# Nanobody replacements at a strand surface of a coatomer beta domain

An exposed phenylalanine stands out on this site, a patch of beta strands where it sits among tyrosines, aliphatic side chains and acidic groups. The target is a coatomer beta subunit C-terminal domain-containing protein from Eumetazoa, possibly just one domain of it, and the binder is a 124-residue nanobody. All structures and binding outcomes here are computer predictions, not measurements.

Target: MIQFIILNLQLLSGFSDPVYAEAYVNVNQYDIVLDVLVVNQSSDTLQNLSLELSTVGDLKLVDKPTPLTLAPHDFTNIKATVKVTSTENGIIFSTIAYDVRGSTSDRLCVYLQDIRIDIMVS

Starting nanobody: QVQLVESGGGLVQAGGSLKVSCAASGRTVSELAVAWFRQAPGKEREFVSGINHLGLTKYADSVKGRFTISRDNTKNTVSLQMDSLKPEDTAVYYCAALVGLRGDMPDPETYRYWGQGTQVTVSS

This is the structural model for those sequences.
């Protein structure tokens, strides 16, 4: 039984940013699975790169994605799972935080476009 | 509903070059992650190269510097130019695709659509 259907590409950041991100959102009866493509568009090595999620509505994060190191011009996919606890709509807010290797600057943060989850009963 | 057809395989002398192509239908290649895998007799299928919907590429270590993957949006094809071929490159080469890139590019389980393969034979 399909309780709701959300399967789309969500563009989360711009092509001119040092970190480009997009998400494939796969919603099933119990889970929302995010497969987030993260691209380092810079010539710097990014360290402790983490996808940080928060939710509004009856959504609960299952696991925090593990931070990673992303080489210049390289890309990776970060999977995150969010539990659906009711039929209410929700919003997932996300940021990518990282350090630039060899820099003394504070940790950097890219704010991604929010992901709106529309739960439909058919 | 993506169909993939490989072409361009054949017999070539060691040190030679060959280009294999993957023609897609049902979707434009700019919407796809496309990868080449190969399988030699008695061996497991292995990742060769891939290109995602953004044009970002990866290569297996064994082919880096010798193979070049490219995409032609006009012809709706993804091609693998194989230079400096070795007998160990002999295999059936398969094209695989998925809408966008979800999961690990080198993992064959990532891909939903597969071609039927084209034989590449490198003689010594």
């Amino acid at each position: 039984m399909i309780q709701f259907i959300i399967l789309n590409l969500q563009l989360l950041s711009g092509f001119s940013d040092p970190v480009y991100a997009e998400a494939y959102v796969n919603v099933n009866q119990y889970d929302i699975v995010l497969d987030v493509l993260v691209v380092n568009q810079s010539s710097d090595t990014l360290q402790n790169l983490s996808l940080e999620l928060s939710t509004v509505g009856d959504l609960k994060l299952v696991d925090k994605p593990t931070p990673l190191t992303l080489a210049p011009h390289d890309f990776t996919n970060i999977k995150a799972t969010v539990k659906v606890t009711s039929t209410e709509n929700g919003i997932i807010f996300s940021t990518i935080a990282y350090d630039v290797r060899g820099s003394t600057s504070d940790r950097l943060c890219v704010y991604l476009q929010d992901i709106r989850i529309d739960i439909m009963v058919s | 509903q993506v169909q993939l057809v490989e072409s361009g395989g054949g017999l070539v002398q060691a040190g030679g070059s060959l280009k294999v192509s993957c023609a897609a239908s049902g979707r434009t290649v700019s919407e796809l992650a496309v990868a080449w895998f190969r399988q030699a007799p008695g061996k497991e299928r292995e990742f060769v190269s891939g290109i995602n919907h953004l044009g970002l590429t990866k290569y297996a270590d064994s082919v880096k510097g010798r193979f070049t993957i490219s995409r032609d949006n006009t012809k709706n094809t993804v091609s693998l130019q194989m230079d400096s071929l070795k007998p160990e490159d002999t295999a059936v080469y398969y094209c695989a695709a998925l809408v966008g890139l979800r999961g690990d590019m080198p993992d064959p389980e990532t891909y939903r659509y597969w071609g039927q393969g084209t034989q590449v034979t490198v003689s010594s």

Numbering runs sequentially along each chain, not by an antibody scheme. At the start, the binder's CDR2 loop contacts the target's Tyr20, Glu22, Leu37, Val39, Asp74 and Phe75, while CDR3 reaches Tyr24, Asp35, Phe75 and Asn77. Each variant is made from the parent, the best design up to that point, and compared with it.

## N52F

The binder's Asn52, in CDR2, only grazes the target's Leu37 and Phe75. With phenylalanine there, the variant underperforms badly in silico. No reliable binding pose emerges, perhaps because the ring needs more room than this spot offers.

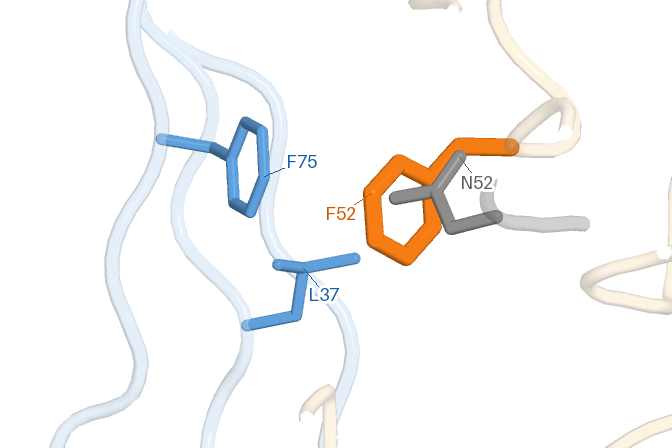
N52F beside the target's Leu37 and Phe75, with the old side chain gray, the new one orange and target residues blue. Each close-up shows one of several predicted models, with close polar atoms joined by dashes; some don't hold up in repeat predictions, and the text doesn't count them.

## L101S

In CDR3, Leu101 makes a backbone hydrogen bond to the target's Asn77. The serine variant is expected to be a stronger binder and becomes the parent. The backbone bond persists and no contact is added, so the gain may come from removing a bulky, greasy group next to a polar residue.

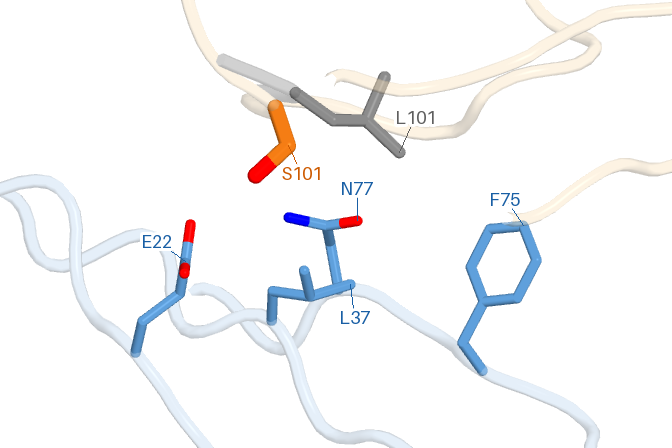
L101S with the target's Glu22, Leu37, Phe75 and Asn77.

## L54I and R102Y

The parent's Leu54 (CDR2) rests on the target's Tyr20, and its Arg102 (CDR3) lies against Tyr24 and Asp35. Replacing them with isoleucine and tyrosine is computed to be unfavorable.

Ile54 touches the target's Leu37 instead. Tyr102 hydrogen-bonds to Glu22 and, through backbone, to Asp35, and spreads across Glu22, Tyr24, Asp35, Val36, Leu37 and Asn77. The binder's Ser101 trades its backbone bond to Asn77 for a bond to Asp35. The broader contact may come at the cost of shifting CDR3, though this variant cannot separate the replacements.

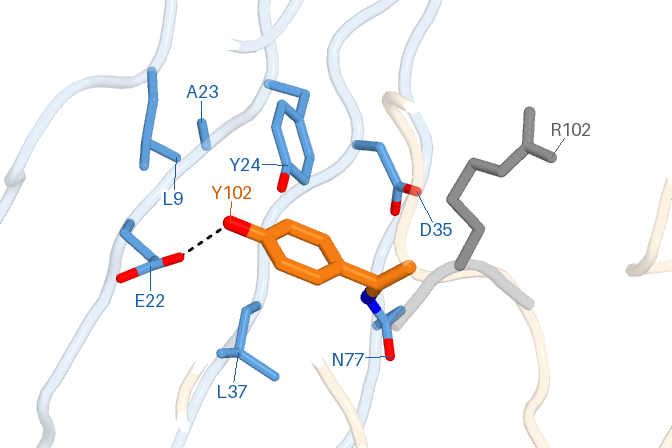
R102Y with nearby target residues, including Glu22, Tyr24, Asp35, Leu37 and Asn77.

## K58Y

Lys58 of CDR2 forms a salt bridge with the target's Asp74, lies along Phe75 and hydrogen-bonds to that residue's backbone. Tyrosine here is expected to give a much weaker binder. The model cannot place the variant with confidence, plausibly because a neutral ring cannot supply the charge pairing.

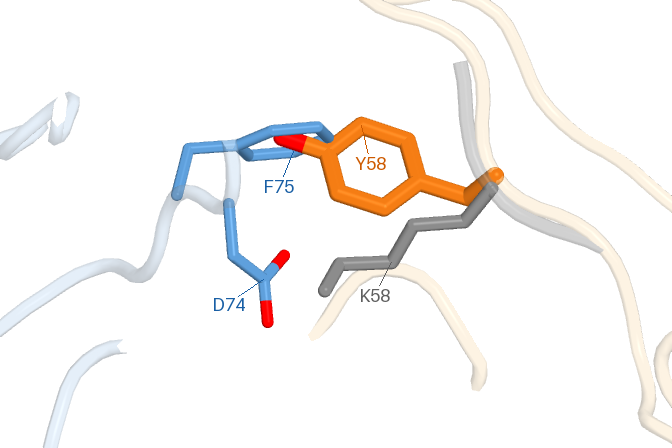
K58Y near the target's Asp74 and Phe75, with the variant laid onto the parent's pose.

## N52I and G100V

The binder's Asn52 brushes the target's Leu37 and Phe75, and Gly100 in CDR3 is marginally in contact with Tyr24. With isoleucine and valine in their places, the variant outperforms the parent in silico, and both replacements carry forward.

Ile52 now packs against Leu37 and Phe75, while Val100 still only skims Tyr24. The binder's Ser101 adds contact with Leu37 and a further hydrogen bond to Asn77, and Arg102 gains a bond to Tyr24. Better hydrophobic filling is a plausible reason, but neither replacement can be credited alone.

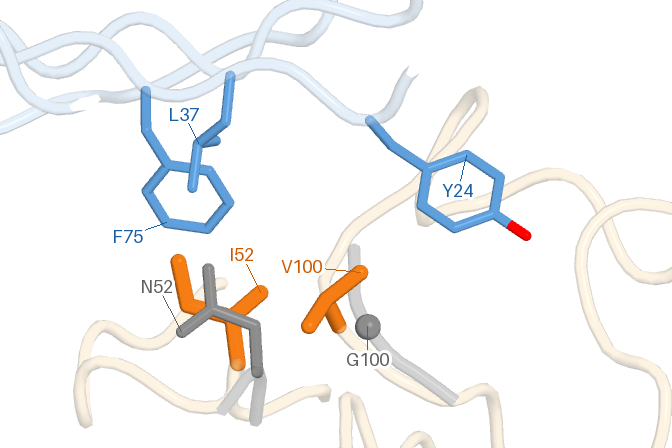
N52I and G100V with the target's Tyr24, Leu37 and Phe75.

## L98I

Leu98, in CDR3, has no lasting contact with the target. Its replacement by isoleucine is computed to be favorable, making this the new parent. Ile98 also stays off the target, but the binder's Val100 settles onto Tyr24 while Arg102 loses its hydrogen bond there. The effect is presumably indirect, through the shape of the loop.

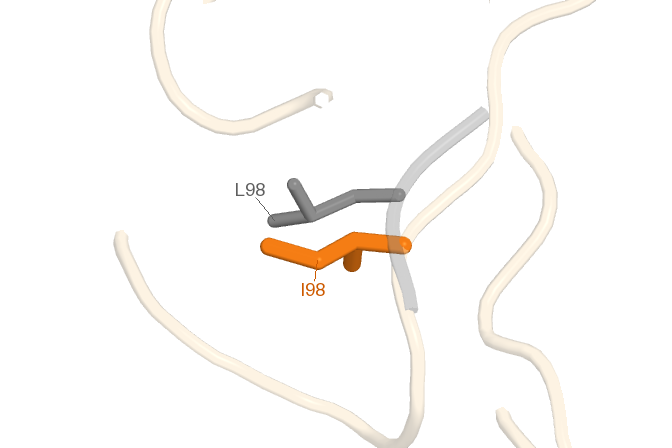
L98I, with no target residue close enough to be drawn.

## K58N

Asparagine takes the place of Lys58, the binder's partner for the target's Asp74 and Phe75. The variant underperforms in silico. Asn58 keeps only a faint touch on Phe75, and the salt bridge and hydrogen bond are gone. Polarity alone seems insufficient without lysine's reach and charge.

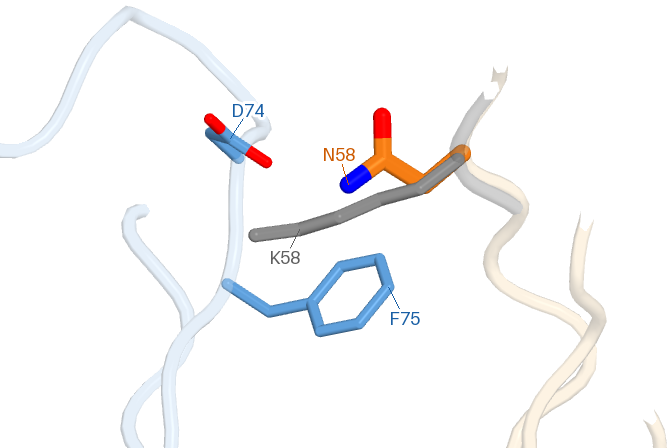
K58N with the target's Asp74 and Phe75.

## I52L

The parent's Ile52 sits against the target's Leu37 and Phe75. Its isomer leucine is computed to be strongly unfavorable. Leu52 touches the same residues and the binder's Arg102 regains its bond to Tyr24, but Leu54 loses Leu37. These modest shifts hardly explain so large a drop, although the different branch point may fit poorly.

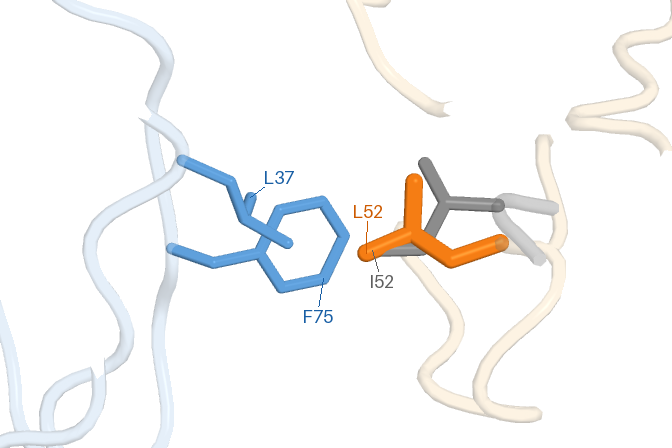
I52L with the target's Leu37 and Phe75.

## L54I

In the current parent, Leu54 covers the target's Tyr20 and Leu37. Isoleucine performs about the same in silico, so leucine stays. Ile54 keeps both partners, and the binder's Arg102 picks up a hydrogen bond to Tyr24. This tolerance suggests that R102Y drove the loss in the earlier pair, although the parent has changed since.

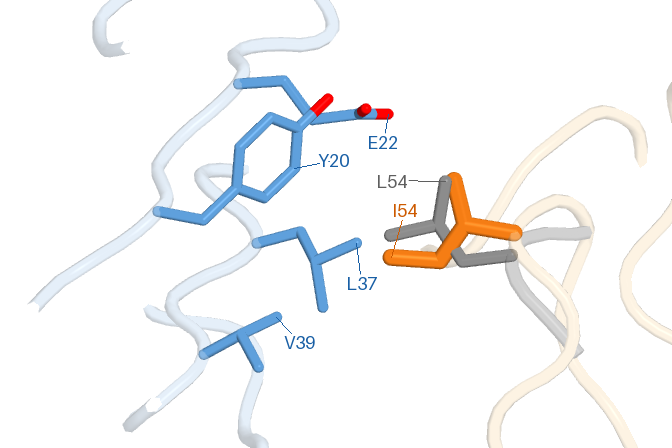
L54I with the target's Tyr20, Glu22, Leu37 and Val39.

## I52F

Phenylalanine replaces the binder's Ile52, which is wedged against the target's Leu37 and Phe75. A far weaker binder is expected. As with N52F, no dependable pose is found, which supports the idea that a ring is too large here.

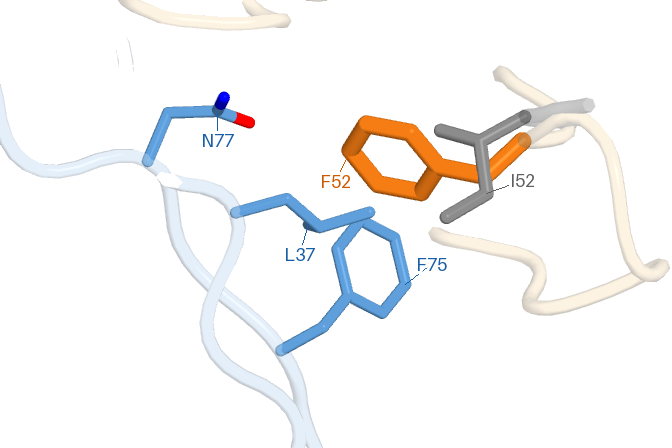
I52F near the target's Leu37, Phe75 and Asn77, with the variant laid onto the parent's pose.

## L56F and R102T

Leu56 of CDR2 contacts the target's Val39 and Phe75, while the binder's Arg102 rests on Tyr24 and Asp35. The variant with phenylalanine and threonine at these positions underperforms in silico.

Both new residues keep the old partners. However, the binder's Leu54 and Ser101 come away from Leu37, and Ser101 loses a hydrogen bond to Asn77. The interface appears to loosen, and either replacement could contribute.

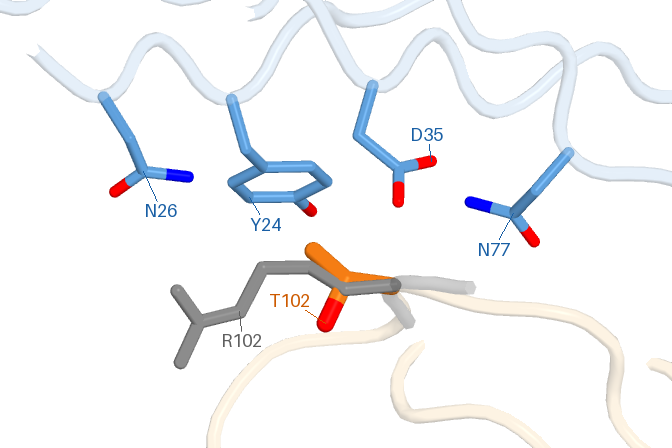
R102T with the target's Tyr24, Asn26, Asp35 and Asn77.

## L56F

Here only Leu56, which packs against the target's Val39 and Phe75, becomes phenylalanine. This is computed to be unfavorable. Phe56 meets the same residues and the binder's Arg102 gains a bond to Tyr24, so the contacts offer no clear cause. L56F could account for some or all of the preceding loss.

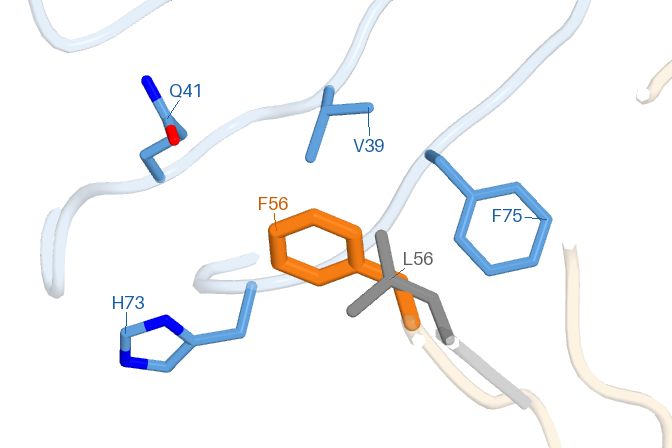
L56F with the target's Val39, Gln41, His73 and Phe75.

## R102V

The binder's Arg102, lying across the target's Tyr24 and Asp35, is shortened to valine. The variant underperforms by a wide margin in silico. Val102 still touches both residues and the binder's His53 gains a hydrogen bond to Tyr24, but Ser101 loses Leu37. Arginine's length and its charge near the acidic Asp35 may both be missed.

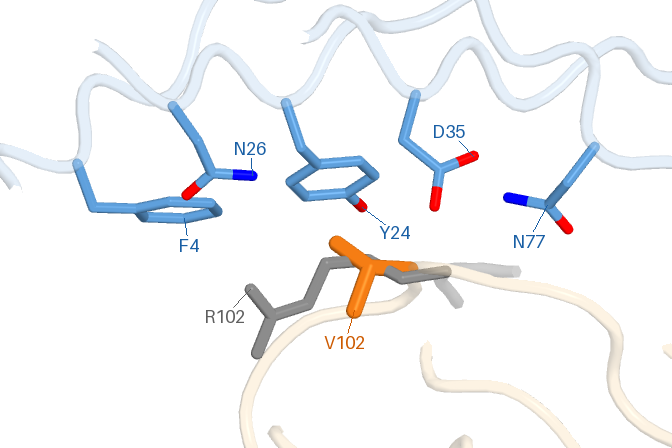
R102V with nearby target residues, including Tyr24, Asn26, Asp35 and Asn77.

## S101F and R102S

The parent's Ser101 touches the target's Leu37 and hydrogen-bonds to Asn77, and Arg102 contacts Tyr24 and Asp35. Phenylalanine at 101 with serine at 102 is expected to make a much weaker binder.

Phe101 merely leans on Asn77, without hydrogen bonds. Ser102 bonds to Asp35 but leaves Tyr24, and the binder's Leu54 loses Leu37. Added bulk at one position and lost reach at the other could each do harm.

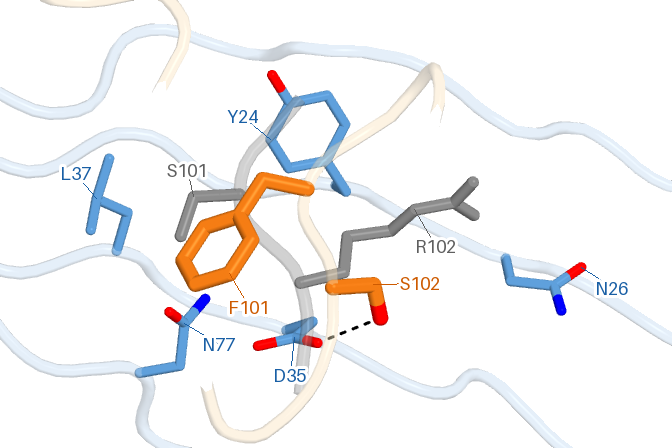
S101F and R102S with the target's Tyr24, Asn26, Asp35, Leu37 and Asn77.

## S101L

Ser101, which engages the target's Leu37 and Asn77, reverts to the starting leucine. The replacement is computed to be highly unfavorable. Leu101 keeps the backbone bond and presses on Asn77, but the additional hydrogen bond and the Leu37 contact vanish. Together with L101S, this points to a preference for a small polar side chain.

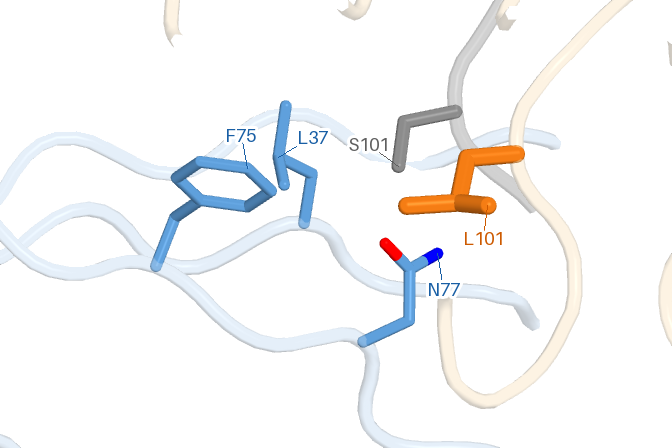
S101L with the target's Leu37, Phe75 and Asn77.

## R102K

Lysine replaces the binder's Arg102 at the target's Tyr24 and Asp35, preserving the charge. In silico, the variant greatly underperforms the parent. Lys102 contacts only Asp35, and the binder's Ser101 loses Leu37 and a hydrogen bond to Asn77. Charge alone appears inadequate, and arginine's flat guanidinium group may lie better against the tyrosine ring.

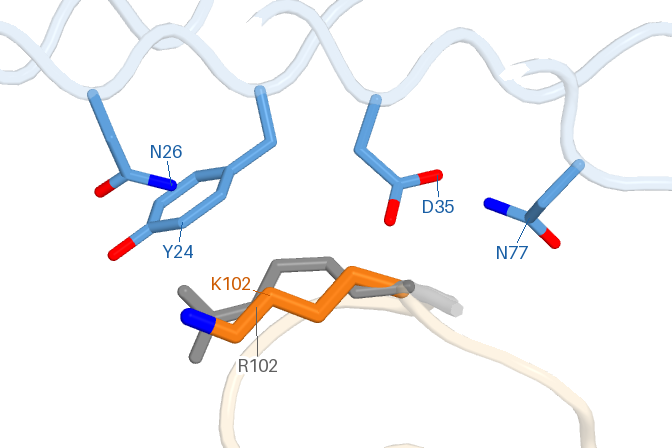
R102K with the target's Tyr24, Asn26, Asp35 and Asn77.

## G103M

Gly103 in CDR3 makes a backbone hydrogen bond to the target's Asp35. With methionine, the nanobody is expected to be a far weaker binder. Met103 lies on Asn77, the Asp35 bond disappears, and the binder's Ser101 loses its hold on Leu37 and Asn77. The side chain probably pushes the loop away from the strands.

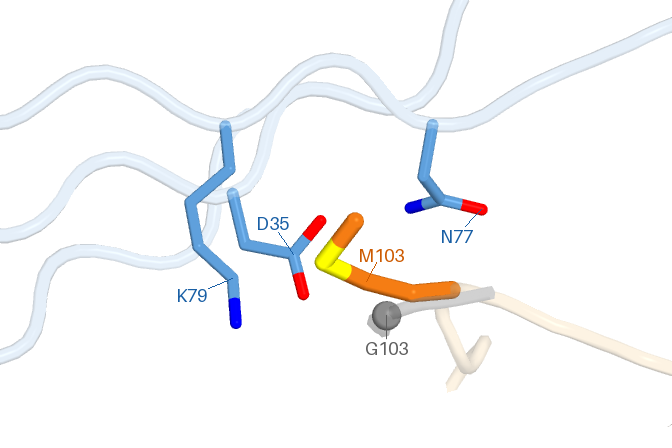
G103M with the target's Asp35, Asn77 and Lys79.

## K58L

Leucine replaces the binder's Lys58, which pairs with the target's Asp74 and lies on Phe75. This is computed to be very unfavorable. The model finds no convincing pose, which suggests that a hydrocarbon side chain cannot make up for the lost salt bridge and hydrogen bond.

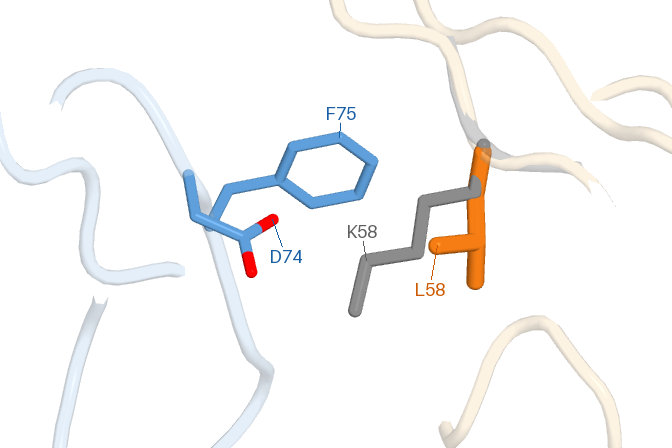
K58L near the target's Asp74 and Phe75, with the variant laid onto the parent's pose.

## The resulting design

The best design carries N52I, L98I, G100V and L101S. It far outperforms the starting nanobody in silico, and its predicted interface is moderately confident.

Final nanobody: QVQLVESGGGLVQAGGSLKVSCAASGRTVSELAVAWFRQAPGKEREFVSGIIHLGLTKYADSVKGRFTISRDNTKNTVSLQMDSLKPEDTAVYYCAAIVVSRGDMPDPETYRYWGQGTQVTVSS

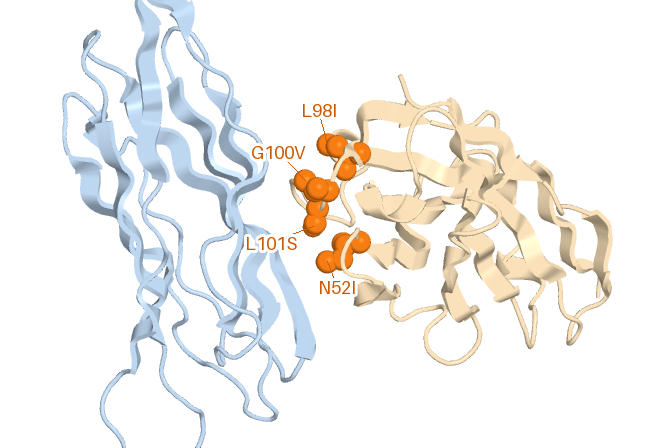
The final complex, with the target pale blue, the binder pale orange and side chains that differ from the start as orange spheres.

## What the predictions favor

On the target's hydrophobic patch of Tyr20, Leu37, Val39 and Phe75, the predictions favor aliphatic side chains from CDR2: isoleucine at 52, leucine or isoleucine at 54, and leucine at 56. They also favor the binder's Lys58, which reaches both Asp74 and the Phe75 backbone. The binder's His53, bonded to Glu22, and Met105, on Phe75, contribute contacts but are untested.

In CDR3, they favor a small polar serine at 101 facing the target's Asn77, arginine at 102 across Tyr24 and Asp35, and glycine at 103 to bring the backbone close to Asp35. Isoleucine at 98 seems to help indirectly. Val100 packs against the target's Leu9 and Tyr24, though its own contribution is not isolated.

The changes to avoid are phenylalanine at binder positions 52 or 56, loss of the charge at 58, and bulk at 101 or 103. Even the conservative I52L and R102K are computed to be very costly, so side-chain shape appears to matter here as well as chemical class.